The nanobody covered a patch of its target, a GPW/gp25 family protein from an uncultured Rikenella species, where a helix ran alongside a β-strand. The helix offered a tyrosine amid small aliphatic and acidic side chains, and the strand offered an edge of backbone available for hydrogen bonding. Nothing described here was measured: structures and outcomes alike were computed.

The target sequence was: MSSKTITQIVRLGRKTLEESIRDNIRTILLTSRGEVPFRPRFGLGAERLLGGGMQSLDIAYEVADQLSRYEKRIKVRQVVTTEPEPGRREVAIHYEILSTTELQTLTISNQ

The starting nanobody was: DVQLVESGGGLVNPGGSLRLSCAASGRLSSRSQMGWFRQAPGKEREFVVAISWAGSAYDAVSLEGRFTISRDNAKNTVYLQINSLRPEDTAVYYCASHEVPEVAVVLDPDFYEYWGQGTLVTVSS

Co-folded model of the target and the binder:
């Protein structure tokens, strides 16, 4: 009787709702505009989000705008853009998950 | 302590325009952000538009740019221009203020510390 290592299709752990939302927020904000076919306005891109070229209020507004358009499972409460150290921009997104009313914060930074 | 007083509400026809004012008394800092919310009967208070001390503004995407805010820091007053009024714009409009971190877009009314009494806008149908 031959013995084989059977490679099963391992069911990946199901993403929680919270993880799915965080993953989608990251995708929305880090996708460069024009990368998604048929959605020319989708995305911000890492350079625009975390680089130094845009005014910080404009970035916070574009984040809120993008999420209101493309992540409908949440209500954005606040977006805060800071530079805690020179050259390190952080964008903190405060949101409510509509189905659970849980409050979450996701921070994106360039380290 | 800050007190906010709205004025300029009233009855208008569909397609019309209206300008609301919010006068602040007391001391506002250069970190103050002032905004407008509205509440229709039976609905939750919703964000309309806000403006920073420096004059940068942001609005709710769903309002399609019909609401414009401006600020006169010398008079401690913000103004809301409402254009192309529709019956669904009927609501009590509230002025609010909040001290913000260096840069923030603040959409949730729970973050706003000071509120006016509201001014009623009625759009006839």
């Amino acid at each position: 009787m031959s013995s084989k290592t059977i490679t099963q299709i391992v069911r990946l752990g199901r993403k929680t709702l919270e993880e799915s939302i965080r993953d989608n927020i990251r995708t929305i904000l880090l996708t460069s505009r024009g990368e998604v076919p048929f959605r020319p306005r989708f995305g911000l891109g890492a350079e625009r989000l975390l680089g130094g070229g845009m005014q910080s209020l404009d970035i916070a507004y574009e984040v809120a705008d993008q999420l209101s358009r493309y992540e409908k499972r949440i209500k954005v409460r606040q977006v805060v853009t800071t530079e805690p150290e020179p050259g390190r921009r952080e964008v903190a997104i405060h949101y409510e998950i509509l189905s659970t009313t849980e409050l979450q914060t996701l921070t994106i930074s360039n380290q | 302590d800050v007190q906010l007083v709205e004025s300029g509400g009233g009855l208008v026809n569909p397609g019309g325009s209206l300008r609301l004012s919010c006068a602040a008394s007391g001391r506002l800092s250069s970190r103050s952000q002032m905004g407008w919310f509205r509440q229709a009967p039976g609905k939750e208070r919703e964000f309309v538009v806000a403006i920073s001390w420096a004059g940068s503004a942001y609005d709710a995407v769903s309002l399609e740019g019909r609401f414009t805010i401006s600020r006169d820091n010398a008079k401690n007053t913000v103004y809301l221009q409402i254009n192309s009024l529709r019956p669904e714009d009927t609501a009590v409009y509230y002025c609010a203020s909040h001290e913000v971190p260096e840069v923030a877009v603040v959409l949730d009314p729970d973050f706003y510390e000071y509120w006016g009494q509201g001014t009623l806008v009625t759009v006839s149908s």

Residues are numbered sequentially along each chain, without an antibody numbering scheme. In the starting model, the binder's CDR3 lay along the target strand, with V103, V105, L107 and D108 making backbone hydrogen bonds to target T81, V79 and R77. The binder's CDR2 met the helix at target L57 and Y61, and its framework residue V61 rested on target D65. Each step introduced one or more mutations into the best design so far and was judged against it.

Y58F+D108N left the predicted hold of the binder on the target far looser. Y58, in CDR2, had packed against target Y61, while D108, in CDR3, had formed a salt bridge and a backbone hydrogen bond with target R77. The variant could not be placed on the target with confidence, so its contacts were unknown. Losing the charge opposite R77 was a plausible cause, but the step could not separate that from the loss of the tyrosine hydroxyl.

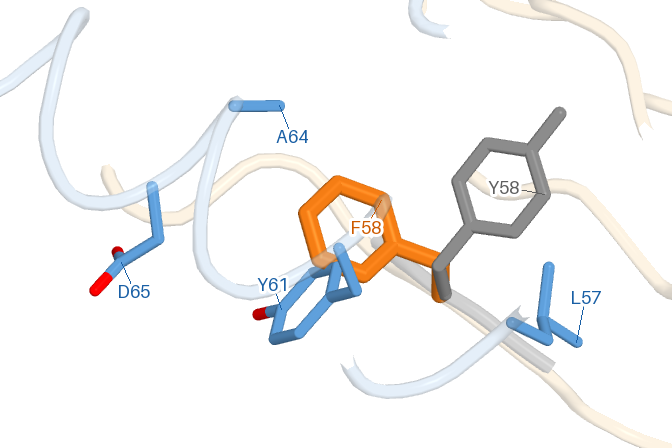
Y58F near target L57, Y61, A64 and D65, with the variant laid onto the earlier pose, the old side chain in gray, the new one in orange and target residues in blue. These views use one predicted model apiece and draw its polar contacts as dashes; the text follows the consensus of the predictions, so the two can differ.

The V106N variant probably bound less strongly, according to the model. The CDR3 valine had packed against target Q78. Asparagine kept that contact and added a hydrogen bond, and binder E102 came to rest on target V80. These gains did not explain the outcome. Valine favors an extended backbone more than asparagine does, which may have mattered in a segment paired with a strand.

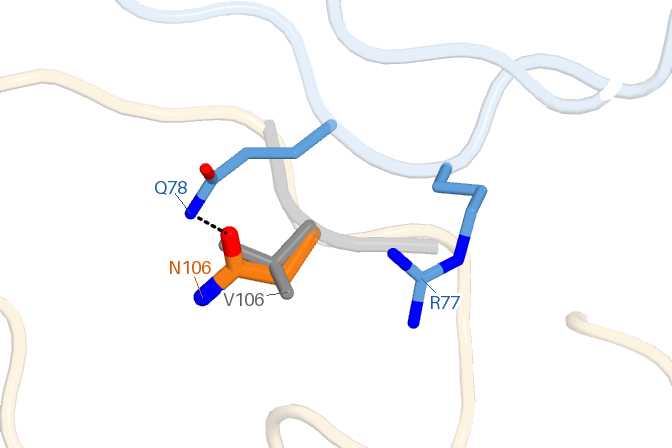
V106N beside target R77 and Q78.

With V103A, predicted binding improved, and the variant became the best design so far. At this CDR3 position, valine had leaned on target S56 and L57. Alanine touched target S56 and T81 instead and kept the backbone hydrogen bond to T81. The smaller side chain perhaps let the loop settle more comfortably between helix and strand.

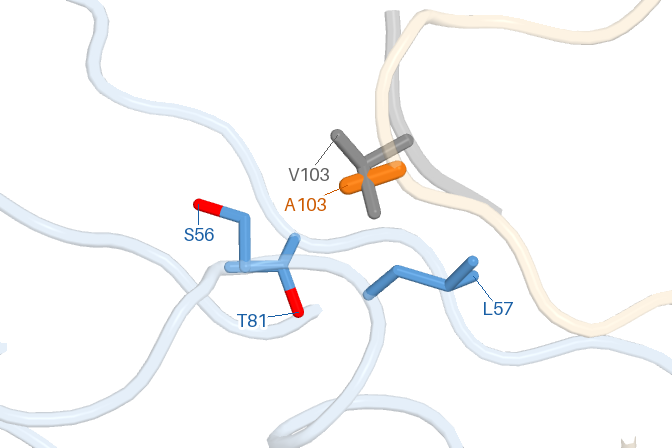
V103A among target S56, L57 and T81.

Carrying L107E, the binder was expected to bind the target far less readily. The CDR3 leucine had packed on target V76 while its backbone paired with target R77. No reliable pose emerged for the variant. A carboxylate is costly to strip of water, and it probably made a poor neighbor for the valine, despite the arginine nearby.

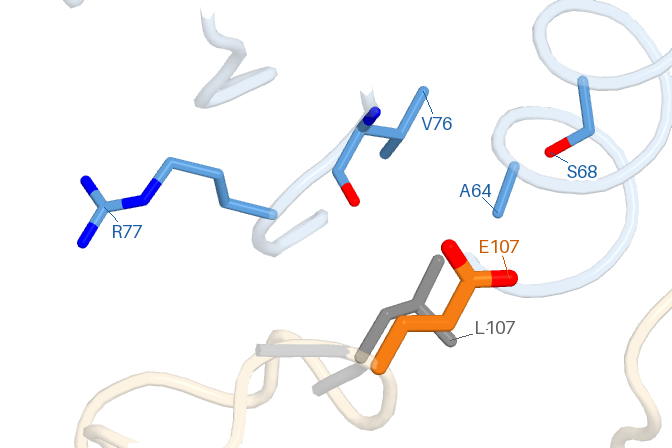
L107E, laid onto the earlier pose, with target A64, S68, V76 and R77.

Given A103I, the model expected diminished binding. Isoleucine reached target L57, as valine had, and added a hydrogen bond to target T81 while preserving the backbone pairing. However, it no longer packed on T81 as alanine had, and binder P101 lost contact with target V80. The branched side chain seemed to be accommodated at some cost to the surrounding loop.

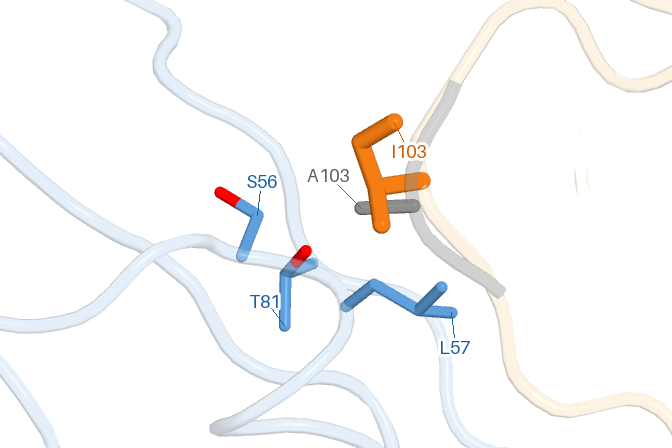
A103I among target S56, L57 and T81.

Predicted binding by the F111Q variant trailed that of the best design so far. The CDR3 phenylalanine had lain against target R77 and Q78, whereas glutamine only grazed Q78. Elsewhere, binder S52 gained contact with target L57 and binder S56 hydrogen-bonded to target D58, while binder V61 left target D65. A flat ring can cover the long side chains of arginine and glutamine, and a flexible amide was apparently a poor substitute.

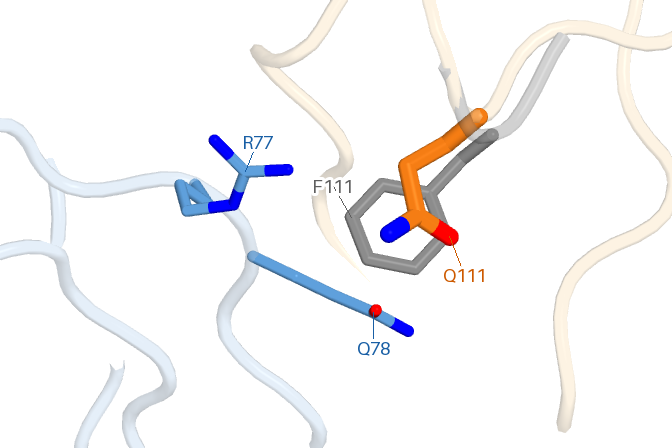
F111Q beside target R77 and Q78.

L107I loosened the modelled grip on the target. Isoleucine packed on target V76 and kept the backbone hydrogen bond to target R77, just as leucine had, so the contacts offered no explanation. The two isomers branch at different carbons, and the site may have been sensitive to shape as well as to hydrophobicity.

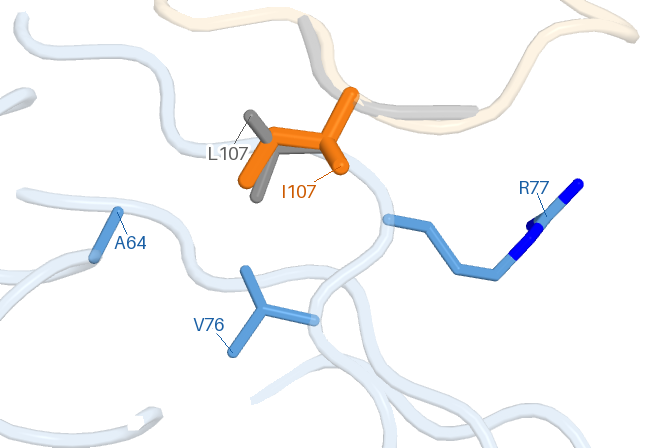
L107I with target A64, V76 and R77.

The A103F variant was predicted to bind less strongly. Phenylalanine retained alanine's contacts with target S56 and T81, including the backbone hydrogen bond, and extended to target L57. Touching more of the target brought no benefit. Valine, isoleucine and phenylalanine had now all fared worse than alanine, which suggested that room was limited here.

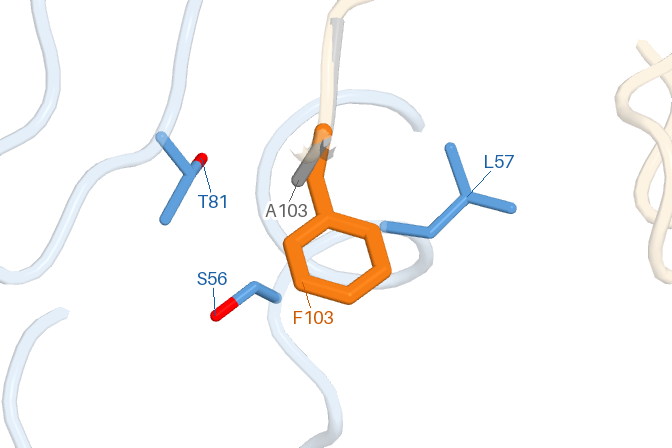
A103F among target S56, L57 and T81.

With V105Y, computed binding deteriorated sharply. This CDR3 valine bridged the two parts of the site, its backbone paired with target V79 and its side chain packed on target A60 and Y61 in the helix. Tyrosine kept all of this and reached target A64, while binder Y58 gained contact with target L57. No lost contact accounted for so large a decline, though a bulky ring with a polar tip may have strained the fit against the helix.

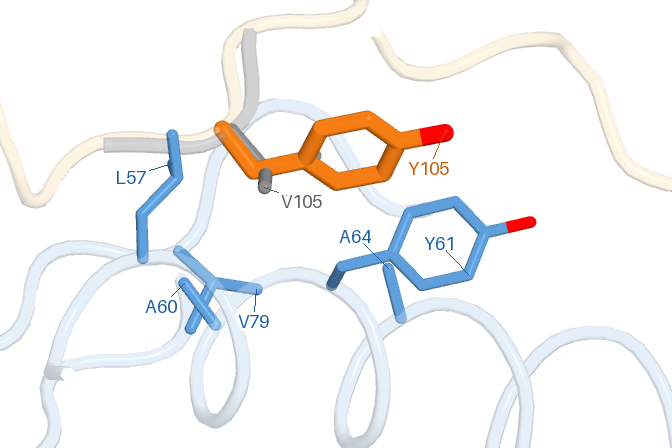
V105Y with target L57, A60, Y61, A64 and V79.

Bearing D59F, the binder was predicted to engage the target less readily. The CDR2 aspartate had hydrogen-bonded to target Y61, but phenylalanine, whose ring cannot take over that role, found no lasting partner. Binder V61 also lost its contact with target D65, and binder L107 its contact with target V76, so the harm may have spread beyond the mutated position.

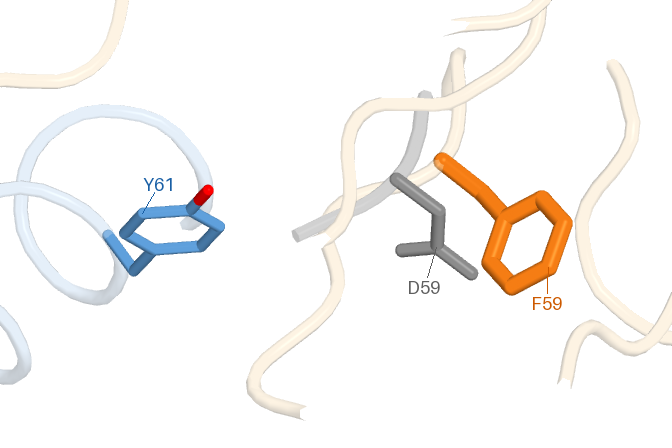
D59F near target Y61.

Given S52T, the model expected essentially unaltered binding, and the mutation was not kept. The CDR2 serine had made no consistent contact with the target, and threonine merely brushed target L57. Binder V61 slipped off target D65 without evident penalty. Position 52 appeared to lie at the margin of the interface, where an extra methyl group mattered little.

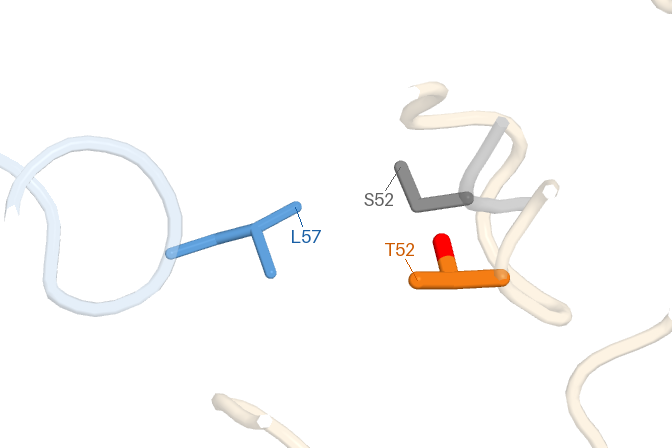
S52T near target L57.

Predicted binding by the S56R+Y58F variant surpassed that of the best design so far, and both CDR2 mutations were carried forward with V103A. Binder S56 had only skimmed target L57. Arginine instead packed along target D58 and Y61, formed salt bridges with target D58 and E62, and made a backbone-mediated hydrogen bond with Y61. A long, positively charged side chain was a natural match for this acidic stretch of helix. Binder F58 kept the tyrosine's contact with target Y61 and spread onto A64 and D65. Meanwhile, binder D59 lost its hydrogen bond to target Y61, and binder V61 its contact with target D65.

The step did not show how the credit divided between the mutations. It did show that F58 could belong to a favorable design, which cast more suspicion on D108N in the first step.

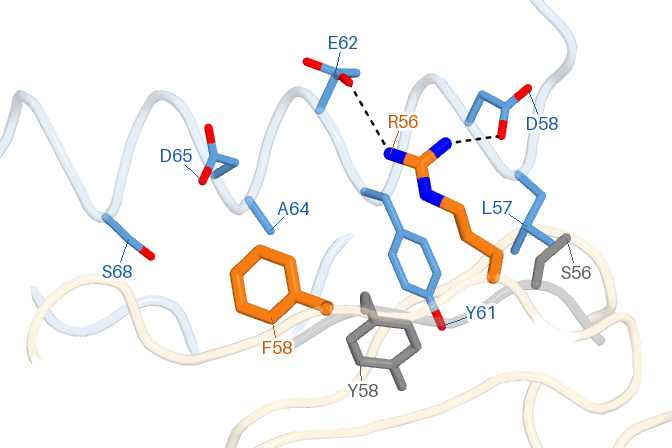
S56R+Y58F with target L57, D58, Y61, E62, A64, D65 and S68.

S52N left the predicted hold on the target about as it was, and it was not adopted. Asparagine, like serine in this design, lightly touched target L57 and Y61, and binder A103 picked up a contact with L57. The result again suggested a peripheral position that tolerated small polar residues.

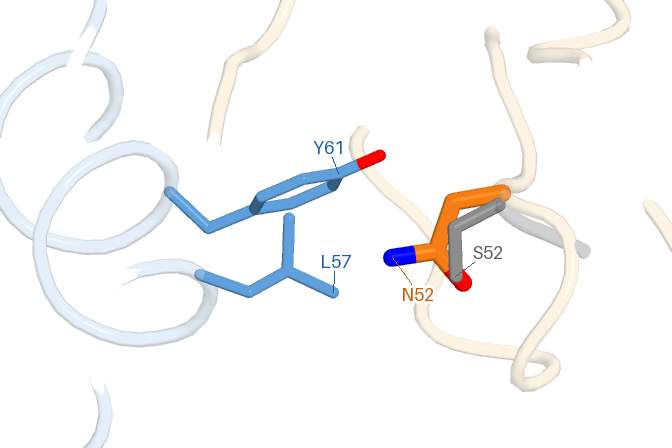
S52N near target L57 and Y61.

The S52N+V105L variant probably bound about as strongly, by the model's estimate, and was also set aside. N52 again only brushed the helix. Leucine at 105 kept the backbone hydrogen bond to target V79 and the packing on target Y61, but lost contact with target A60. Since S52N alone had been neutral, leucine seemed an acceptable replacement for valine where tyrosine had not been.

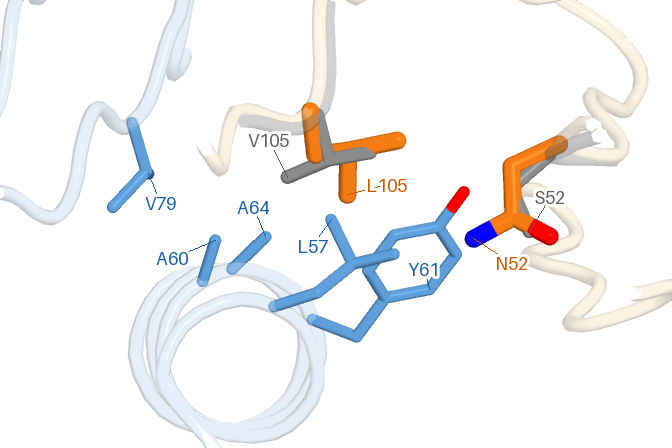
S52N+V105L with target L57, A60, Y61, A64 and V79.

With R56A, predicted binding deteriorated. Alanine packed only on target L57, giving up the salt bridges to target D58 and E62 and the contacts with target Y61. Binder L107 also came away from target V76. Because F58 remained in place, the comparison indicated that the arginine made a contribution of its own, probably through both charge and reach.

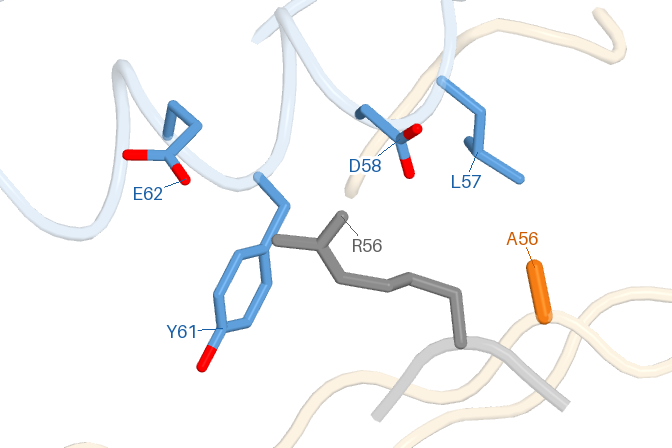
R56A with target L57, D58, Y61 and E62.

Once it carried L107Y, the binder was expected to bind less readily. Tyrosine preserved leucine's contacts with target V76 and R77 and added packing on them and A64 together, while binder A103 touched target L57. But binder F58 lost its own contact with A64, and binder R56 lost both the salt bridge to target E62 and the hydrogen bond with target Y61. The larger ring seemed to claim space on the helix at the expense of CDR2.

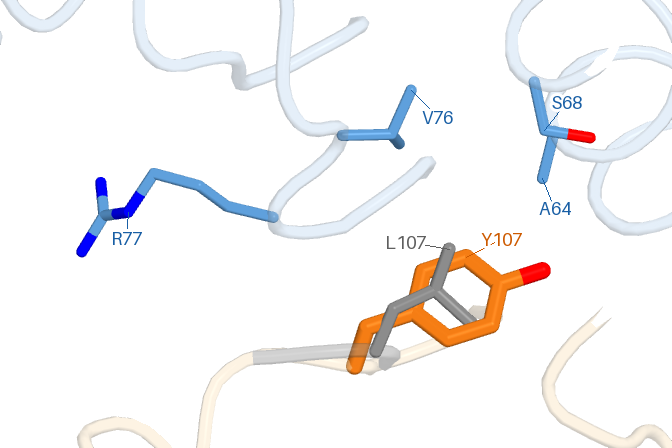
L107Y with target A64, S68, V76 and R77.

Given F111V, the model expected diminished binding. Phenylalanine had covered target R77 and Q78, whereas valine made no persistent contact at all. Taken with the glutamine result, this suggested that the position needed the length and breadth of a ring, and that hydrophobicity alone was insufficient.

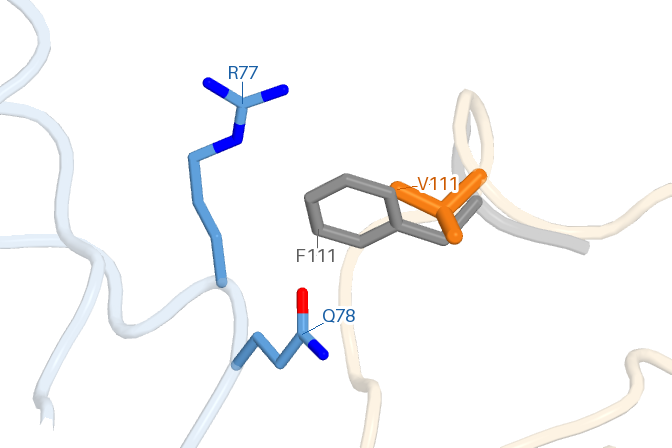
F111V beside target R77 and Q78.

The best design overall was the one reached in the twelfth step, S56R+Y58F+V103A relative to the starting nanobody. Its predicted binding was far better than at the start, and its interface was modelled with confidence.

Its sequence was: DVQLVESGGGLVNPGGSLRLSCAASGRLSSRSQMGWFRQAPGKEREFVVAISWAGRAFDAVSLEGRFTISRDNAKNTVYLQINSLRPEDTAVYYCASHEVPEAAVVLDPDFYEYWGQGTLVTVSS

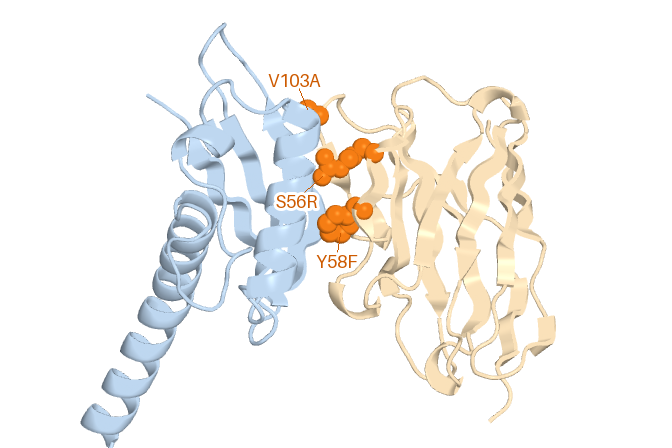
The final complex, with the target in pale blue, the binder in pale orange and the side chains that differ from the start as orange spheres.

Along the target strand, the predictions favored a CDR3 that paired its backbone with R77, V79 and T81 and carried closely fitted side chains. The preferred binder residues were a small alanine at 103, an aliphatic valine or leucine at 105, valine over asparagine at 106, and leucine at 107 against target V76. Around target R77, they favored the ring of binder F111 and probably the negative charge of binder D108, although that residue was never changed alone.

On the helix, the predictions favored binder R56 facing target D58 and E62, accompanied by F58 against target Y61, A64 and D65. Aspartate was preferred to phenylalanine at binder position 59, while position 52 accepted serine, threonine or asparagine. The changes to avoid were added bulk at 103, tyrosine at 105, a charged, β-branched or aromatic replacement at 107, and loss of the arginine at 56 or the ring at 111. Extra contacts were no guarantee of stronger predicted binding, which seemed to depend more on matching each side chain's size and charge to its place.